# Designing a minibinder for nucleoside diphosphate kinase regulator

The target is the nucleoside diphosphate kinase regulator from Alphaproteobacteria. Its site is mostly helical, with contributions from a strand and loops.

Target sequence: MPSPNLFPAVTLSSDDYVRLLGLAATSAASEPDVSDYLGAELERAMVVRSGEVMPTVVAMNARVTFRNEATGRVRTVTLVYPSEADLAAGKVSVLTPIGAALIGVAEGHSICWYTRSGEAKTLTVLEVEK

Starting binder, 83 residues: HLSPKEIEKKKKEAIAGAPVIKEFIKKVYKKFKGNPKRQELAVEHLDELIKFMHEEKGLYYELLSKERQEKLKQELLDFMKKQ

Here is the predicted structure of the unmutated complex.
Amino acid sequence: MPSPNLFPAVTLSSDDYVRLLGLAATSAASEPDVSDYLGAELERAMVVRSGEVMPTVVAMNARVTFRNEATGRVRTVTLVYPSEADLAAGKVSVLTPIGAALIGVAEGHSICWYTRSGEAKTLTVLEVEK
Amino acid sequence: HLSPKEIEKKKKEAIAGAPVIKEFIKKVYKKFKGNPKRQELAVEHLDELIKFMHEEKGLYYELLSKERQEKLKQELLDFMKKQ
């Protein structure tokens, strides 16, 4: 039987948490689905002091390697705030389905989320580099 | 390269946007009602939150005078103290 945990533990530094909450609040109109998902994650997040987040947890500005479980494809992105997004440089905004799913998740854990078309996706975090 | 005219336009935008940013931060703080630890985090990180939310809205916070920056911060601290 797969694990009954539907949502992996989400751990955030206090400064990432406050910025992400502000982002969710200001983005609700333009990106309602991602903003709602991120807001729900923030309400249940474990918030720790800056510097107490384990290096294996996805933080803002971290370089994250993950696997798409449906295809086996492995990607590496840098998770950034929207103003810093640059797909050519591999900088993916946290205000996207993939980015919102990855933030605060530890290496070895899987995340399930829904695409804008309603398709379910599962990703596994393989490596986090700061 | 911003011309002096473009800088003045960006300054006016930042001045006009500051009340909007203030209201968004008030909304963030109110979501922590009943959670004193998270309210404390918002106070602790207030300078960073103000700057961040301006930047994410394309507003140049640094173009506000220090007097305007301090007034915005104090108004938010006063709001937070009363919650």
């Amino acid at each position: 039987m797969p694990s009954p945990n539907l949502f992996p533990a989400v751990t955030l530094s206090s400064d990432d948490y406050v910025r992400l909450l502000g982002l969710a609040a200001t983005s609700a109109a333009s990106e309602p689905d991602v903003s709602d998902y991120l807001g729900a994650e923030l309400e249940r997040a474990m918030v720790v002091r800056s510097g107490e987040v384990m290096p294996t947890v996805v933080a803002m500005n971290a370089r994250v390697t993950f696997r798409n479980e449906a295809t086996g494809r492995v990607r590496t992105v840098t998770l950034v705030y929207p103003s810093e997004a640059d797909l050519a440089a591999g900088k993916v905004s946290v205000l996207t389905p993939i980015g919102a799913a990855l933030i605060g998740v530890a290496e070895g854990h899987s995340i399930c989320w829904y695409t804008r078309s309603g398709e379910a996706k599962t990703l596994t975090v393989l490596e986090v580099e700061k | 390269h911003l011309s002096p005219k473009e800088i003045e336009k960006k300054k006016k935008e930042a001045i006009a946007g500051a009340p909007v940013i203030k209201e968004f931060i008030k909304k963030v703080y109110k979501k922590f009602k009943g959670n004193p630890k998270r309210q404390e985090l918002a106070v602790e990180h207030l300078d960073e939150l103000i700057k961040f939310m301006h930047e994410e809205k394309g507003l140049y916070y640094e173009l506000l005078s220090k007097e305007r920056q301090e007034k915005l911060k104090q108004e938010l601290l006063d709001f937070m103290k009363k919650q």

All structures and binding outcomes here come from computation rather than measurement. Each step makes one replacement in the binder and compares the result with the baseline, the best design so far.

## 1. What does E56W do?

E56W is computed to be unfavorable and is dropped. Glu56, on binder helix 2, hydrogen-bonds to target Ser83, whereas the tryptophan variant cannot be placed reliably. A bulky ring probably suits this polar contact poorly.

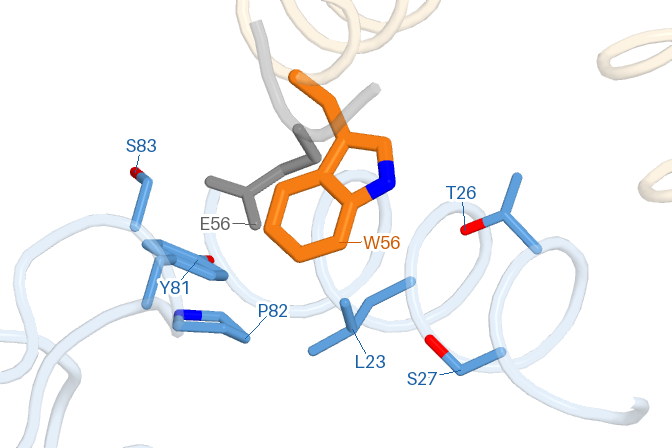
E56W, with the old side chain gray, the new one orange and target residues including Tyr81, Pro82 and Ser83 blue. Here and below, any dashes link polar atoms that lie close in one sampled model; the text counts only contacts that most of the models share.

## 2. How does F52H compare?

F52H is inferior by the score, so phenylalanine stays. From binder helix 2, Phe52 rests against target Arg19, Leu23 and Tyr81. The variant's placement is uncertain, but the smaller, more polar histidine may cover this patch less well.

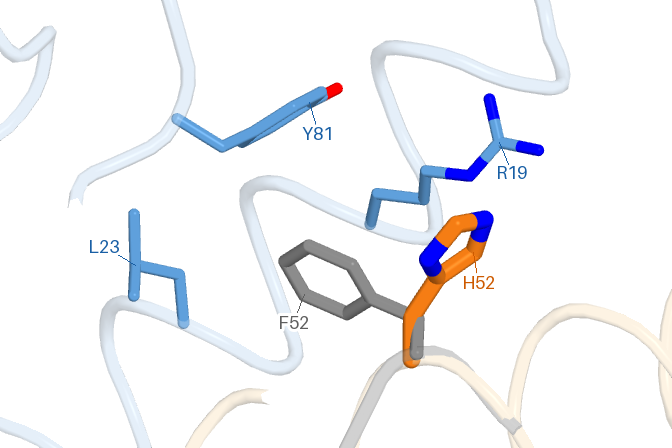
F52H overlaid on the baseline pose, beside target Arg19, Leu23 and Tyr81.

## 3. What happens with L49F?

L49F is expected to hurt and is set aside. Leu49, on binder helix 2, makes a hydrophobic contact with target Val18. No dependable binding geometry emerges with phenylalanine, so the cause is unclear.

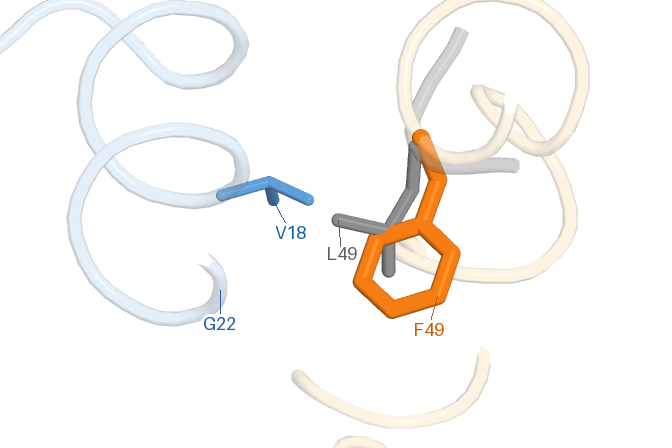
L49F overlaid on the baseline pose, beside target Val18 and Gly22.

## 4. How does L49M fare?

L49M is also computed to be unfavorable, leaving the baseline unchanged. Methionine is hydrophobic but more flexible, and the variant's position on the target is uncertain. This baseline may depend on how branched leucine fits against target Val18.

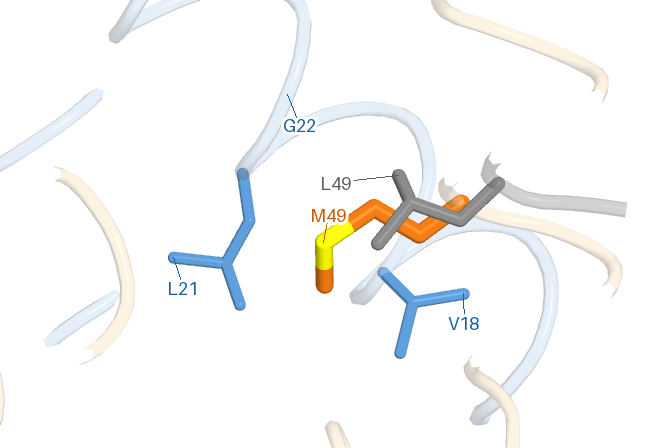
L49M with target Val18, Leu21 and Gly22.

## 5. What follows from K37I?

K37I is about level by the score and is not kept. At this position on binder helix 2, neither side chain holds a lasting contact with the target, which may explain why removing the charge matters little.

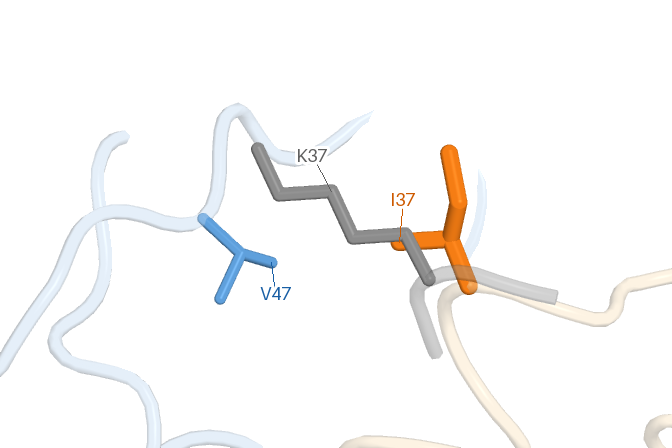
L-shaped close-up aside, K37I is shown with target Val47.

## 6. What does L49Y do?

By the score, L49Y is inferior, and leucine remains. Its contact with target Val18 gives way to an unreliable model of the complex. Like phenylalanine and methionine, tyrosine may fail to reproduce a fit that this baseline needs.

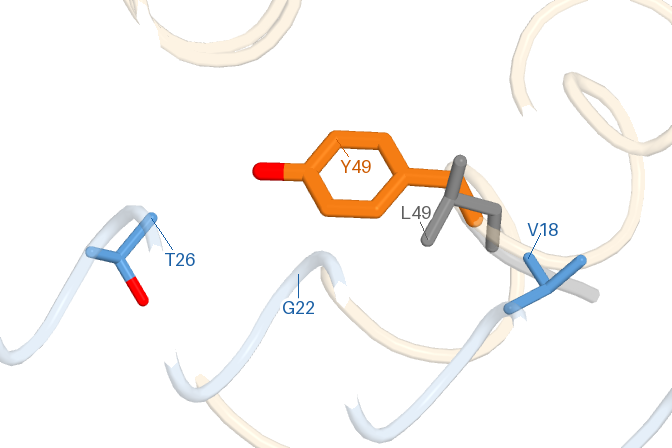
L49Y with target Val18, Gly22 and Thr26.

## 7. How does E55K compare?

E55K is computed to be favorable and enters the baseline. Glu55, on binder helix 2, has no consistent target partner, while lysine forms a salt bridge with target Glu84. Presenting an opposite charge to that acid probably accounts for the gain.

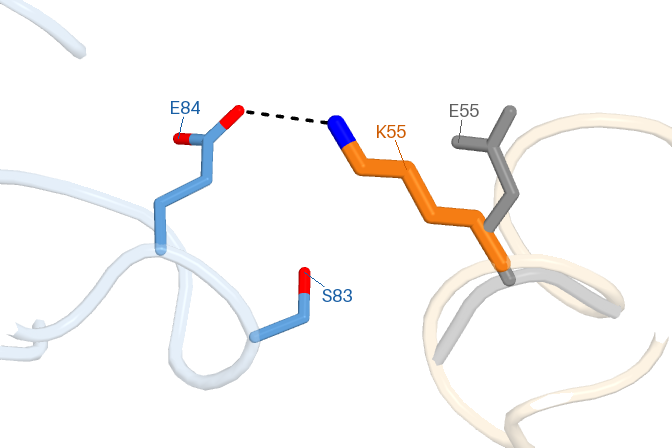
E55K with target Ser83 and Glu84.

## 8. What happens with E48D?

E48D is far superior by the score and is carried forward. Glu48, on binder helix 2, puts its negative charge near target Asp15. Aspartate, one carbon shorter, instead forms a salt bridge with target Arg19. Trading repulsion for attraction appears to outweigh the loss of a hydrogen bond between binder His45 and target Asp15.

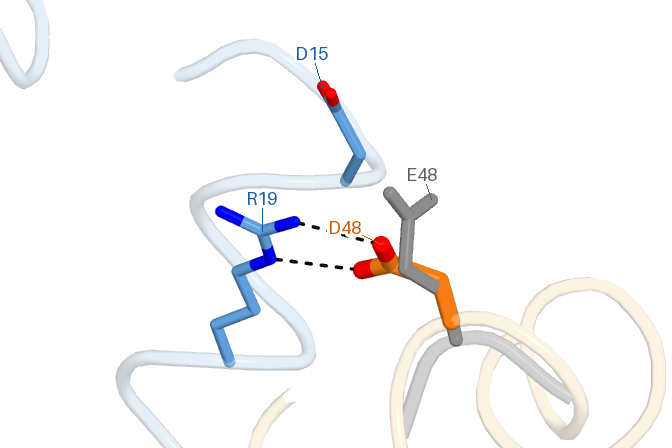
E48D with target Asp15 and Arg19.

## 9. How does F32Y fare?

F32Y is computed to be roughly neutral, so the baseline stands. Either ring, projecting from binder helix 1, lies against target Leu21. Binder His45 regains its hydrogen bond to target Asp15, without evident benefit.

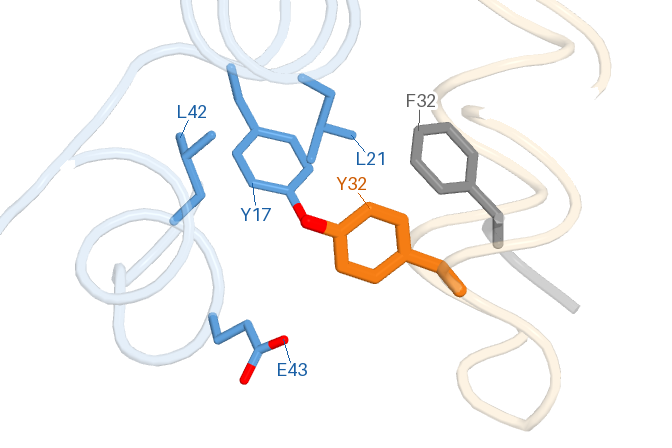
F32Y with target Tyr17, Leu21, Leu42 and Glu43.

## 10. What follows from A42V?

A42V is expected to help and joins the baseline. On binder helix 2, alanine and valine alike only graze target Val18. Elsewhere, binder Phe24 gains contact with target Ala25, and binder Lys31 forms a salt bridge with target Glu43. Binder Met53 and Lys55 lose packing against target Thr26 and Glu84, respectively. Valine may shift how the helices sit, but its own contacts do not explain the gain.

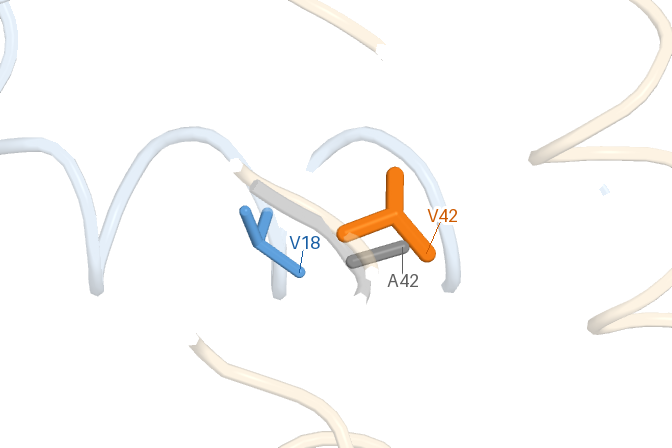
A42V with target Val18.

## 11. What does K57L do?

Little change is expected from K57L, which is not adopted. Lys57, on binder helix 2, leans against target Thr26, while leucine only brushes it. That contact seems to contribute little.

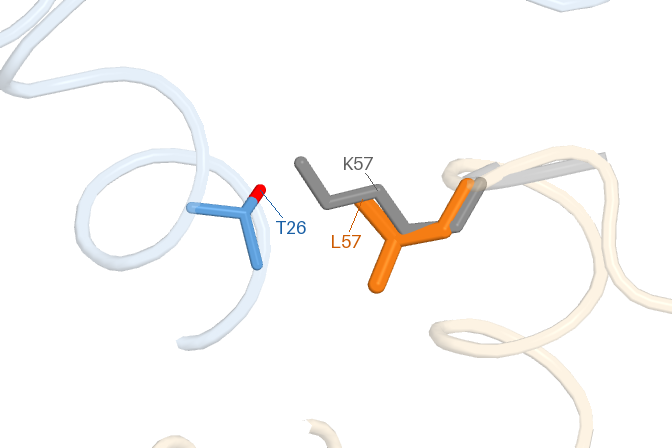
K57L with target Thr26.

## 12. How does L49F compare on the current baseline?

This time L49F is about even by the score, and leucine stays. The ring keeps leucine's contact with target Val18 and also reaches target Arg19 and Gly22.

Other contacts rearrange. Binder Val28 moves from target Leu21 to Gly22, and binder Arg38 picks up target Leu21. Binder Lys31 trades its salt bridge with target Glu43 for a hydrogen bond to the backbone of target Ala25, which binder Phe24 no longer contacts. The contrast with step 3 suggests that the replacements kept since then make the interface more tolerant.

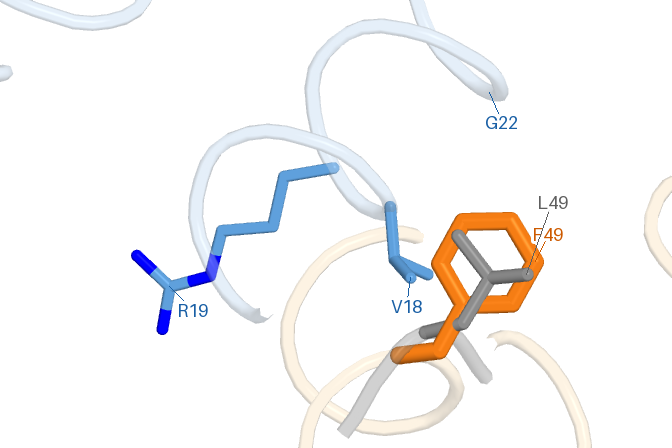
L49F with target Val18, Arg19 and Gly22.

## 13. What happens with F32L?

F32L is superior by the score and becomes part of the baseline. Binder Phe32 sits against target Leu21, whereas leucine only skims target Tyr17 and Leu21. Binder Leu41 gains contact with target Ser14, and binder Lys31 loses its salt bridge to target Glu43. The smaller side chain may let neighboring residues settle better, though the contacts give no clear explanation.

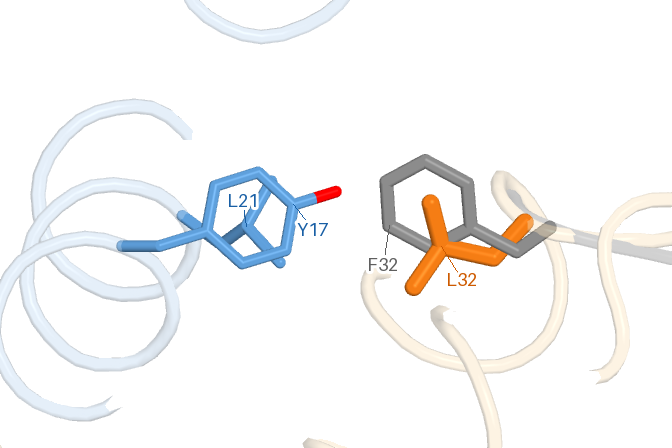
F32L with target Tyr17 and Leu21.

## 14. How does K57T fare?

K57T is computed to make little difference and is left out. Threonine does not maintain lysine's contact with target Thr26. As with leucine here, the result suggests that this contact is dispensable.

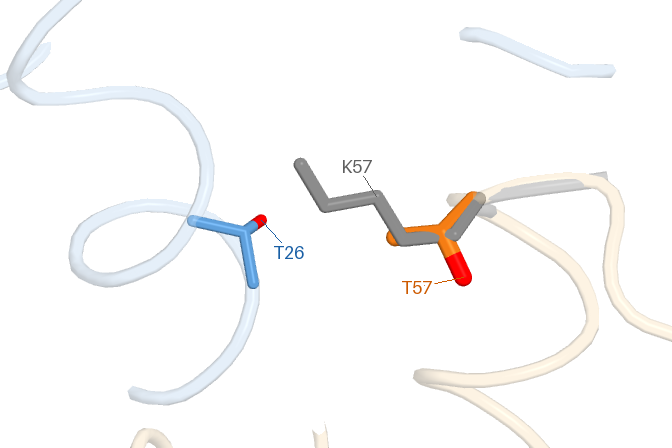
K57T with target Thr26.

## 15. What follows from F52D?

F52D is expected to hurt greatly and is discarded. Aspartate still contacts target Arg19 and adds a salt bridge to it, but gives up phenylalanine's packing against target Leu23 and Tyr81. Binder Asp48 loses its own bridge to that arginine and ends up near the like charge of target Asp15. The new acid apparently competes for an existing partner while uncovering a hydrophobic patch. Renewed contact between binder Met53 and target Thr26 does not compensate.

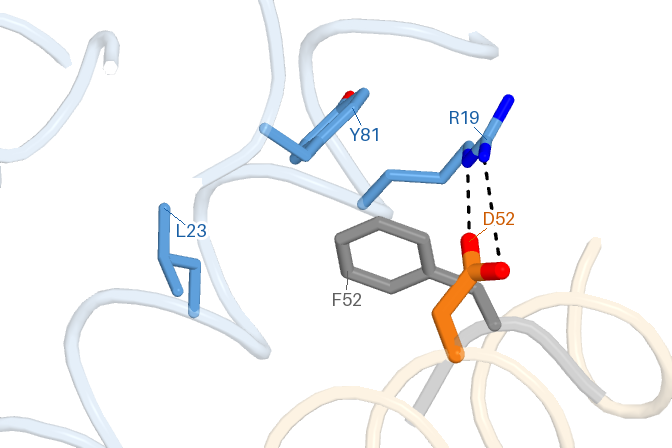
F52D with target Arg19, Leu23 and Tyr81.

## 16. What does R38N do?

By the score, R38N roughly matches the baseline, which keeps arginine. From binder helix 2, both side chains pack against target Tyr17 and hydrogen-bond to it. Only arginine also bonds to the backbone of target Leu42 and Ala45, so those bonds appear to add little.

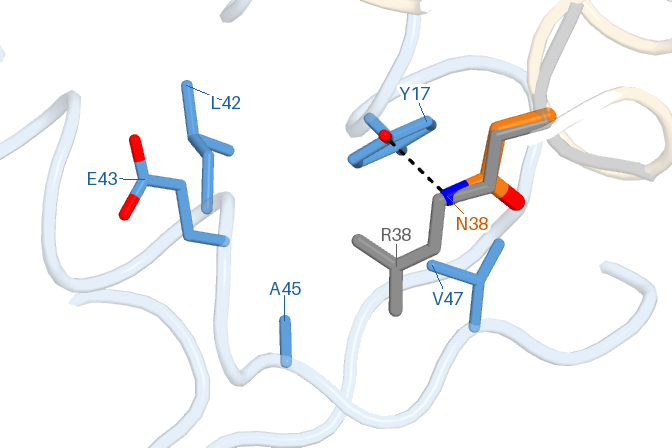
R38N with target residues including Tyr17, Leu42 and Ala45.

## 17. How does F24L compare?

F24L is expected neither to help nor to hurt appreciably, and is not retained. On binder helix 1, both residues cover target Ala25 and Thr26, suggesting that this contact needs no aromatic ring.

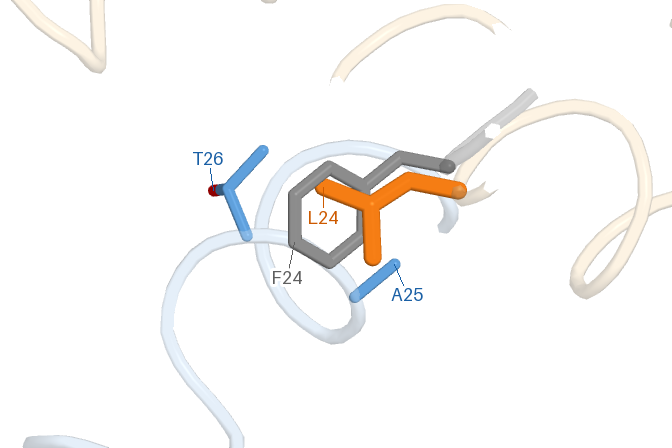
F24L with target Ala25 and Thr26.

## The final design

The best design overall is the baseline from step 13. It carries F32L, A42V, E48D and E55K, is far superior to the start by the score, and has a confidently predicted interface.

Final sequence: HLSPKEIEKKKKEAIAGAPVIKEFIKKVYKKLKGNPKRQELVVEHLDDLIKFMHKEKGLYYELLSKERQEKLKQELLDFMKKQ

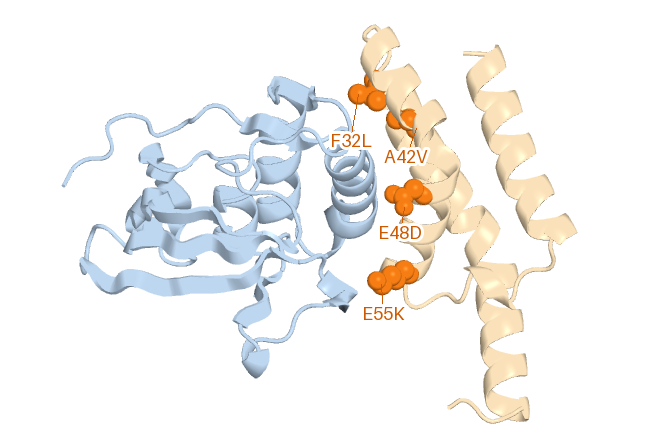
The whole final complex, with the target pale blue, the binder pale orange and side chains that differ from the start as orange spheres.

## What this target wants from a binder

The predictions favor an interface carried mainly by binder helix 2. At its center, hydrophobic Phe52 covers target Arg19, Leu23 and Tyr81, and binder Leu49 meets target Val18. Binder Leu41, His45 and Met53 extend this surface, as does Val28 on helix 1, though none of these is varied.

Around that center, the predictions favor well-placed charges and polar groups: a short acid at binder position 48 for target Arg19, lysine at binder position 55 for target Glu84, and binder Glu56 to hydrogen-bond with target Ser83. They also prefer the aliphatic Leu32 and Val42 in the binder, despite little direct contact. Other binder positions look more permissive: 24 accepts leucine, 38 accepts asparagine, and 57 accepts leucine or threonine.

The predictions argue against histidine and especially aspartate at binder position 52, tryptophan at 56, and an acid close to target Asp15. Replacing binder Leu49 is a risk: methionine, tyrosine and phenylalanine are all computed to be unfavorable in the starting design, and phenylalanine is merely neutral in a later one.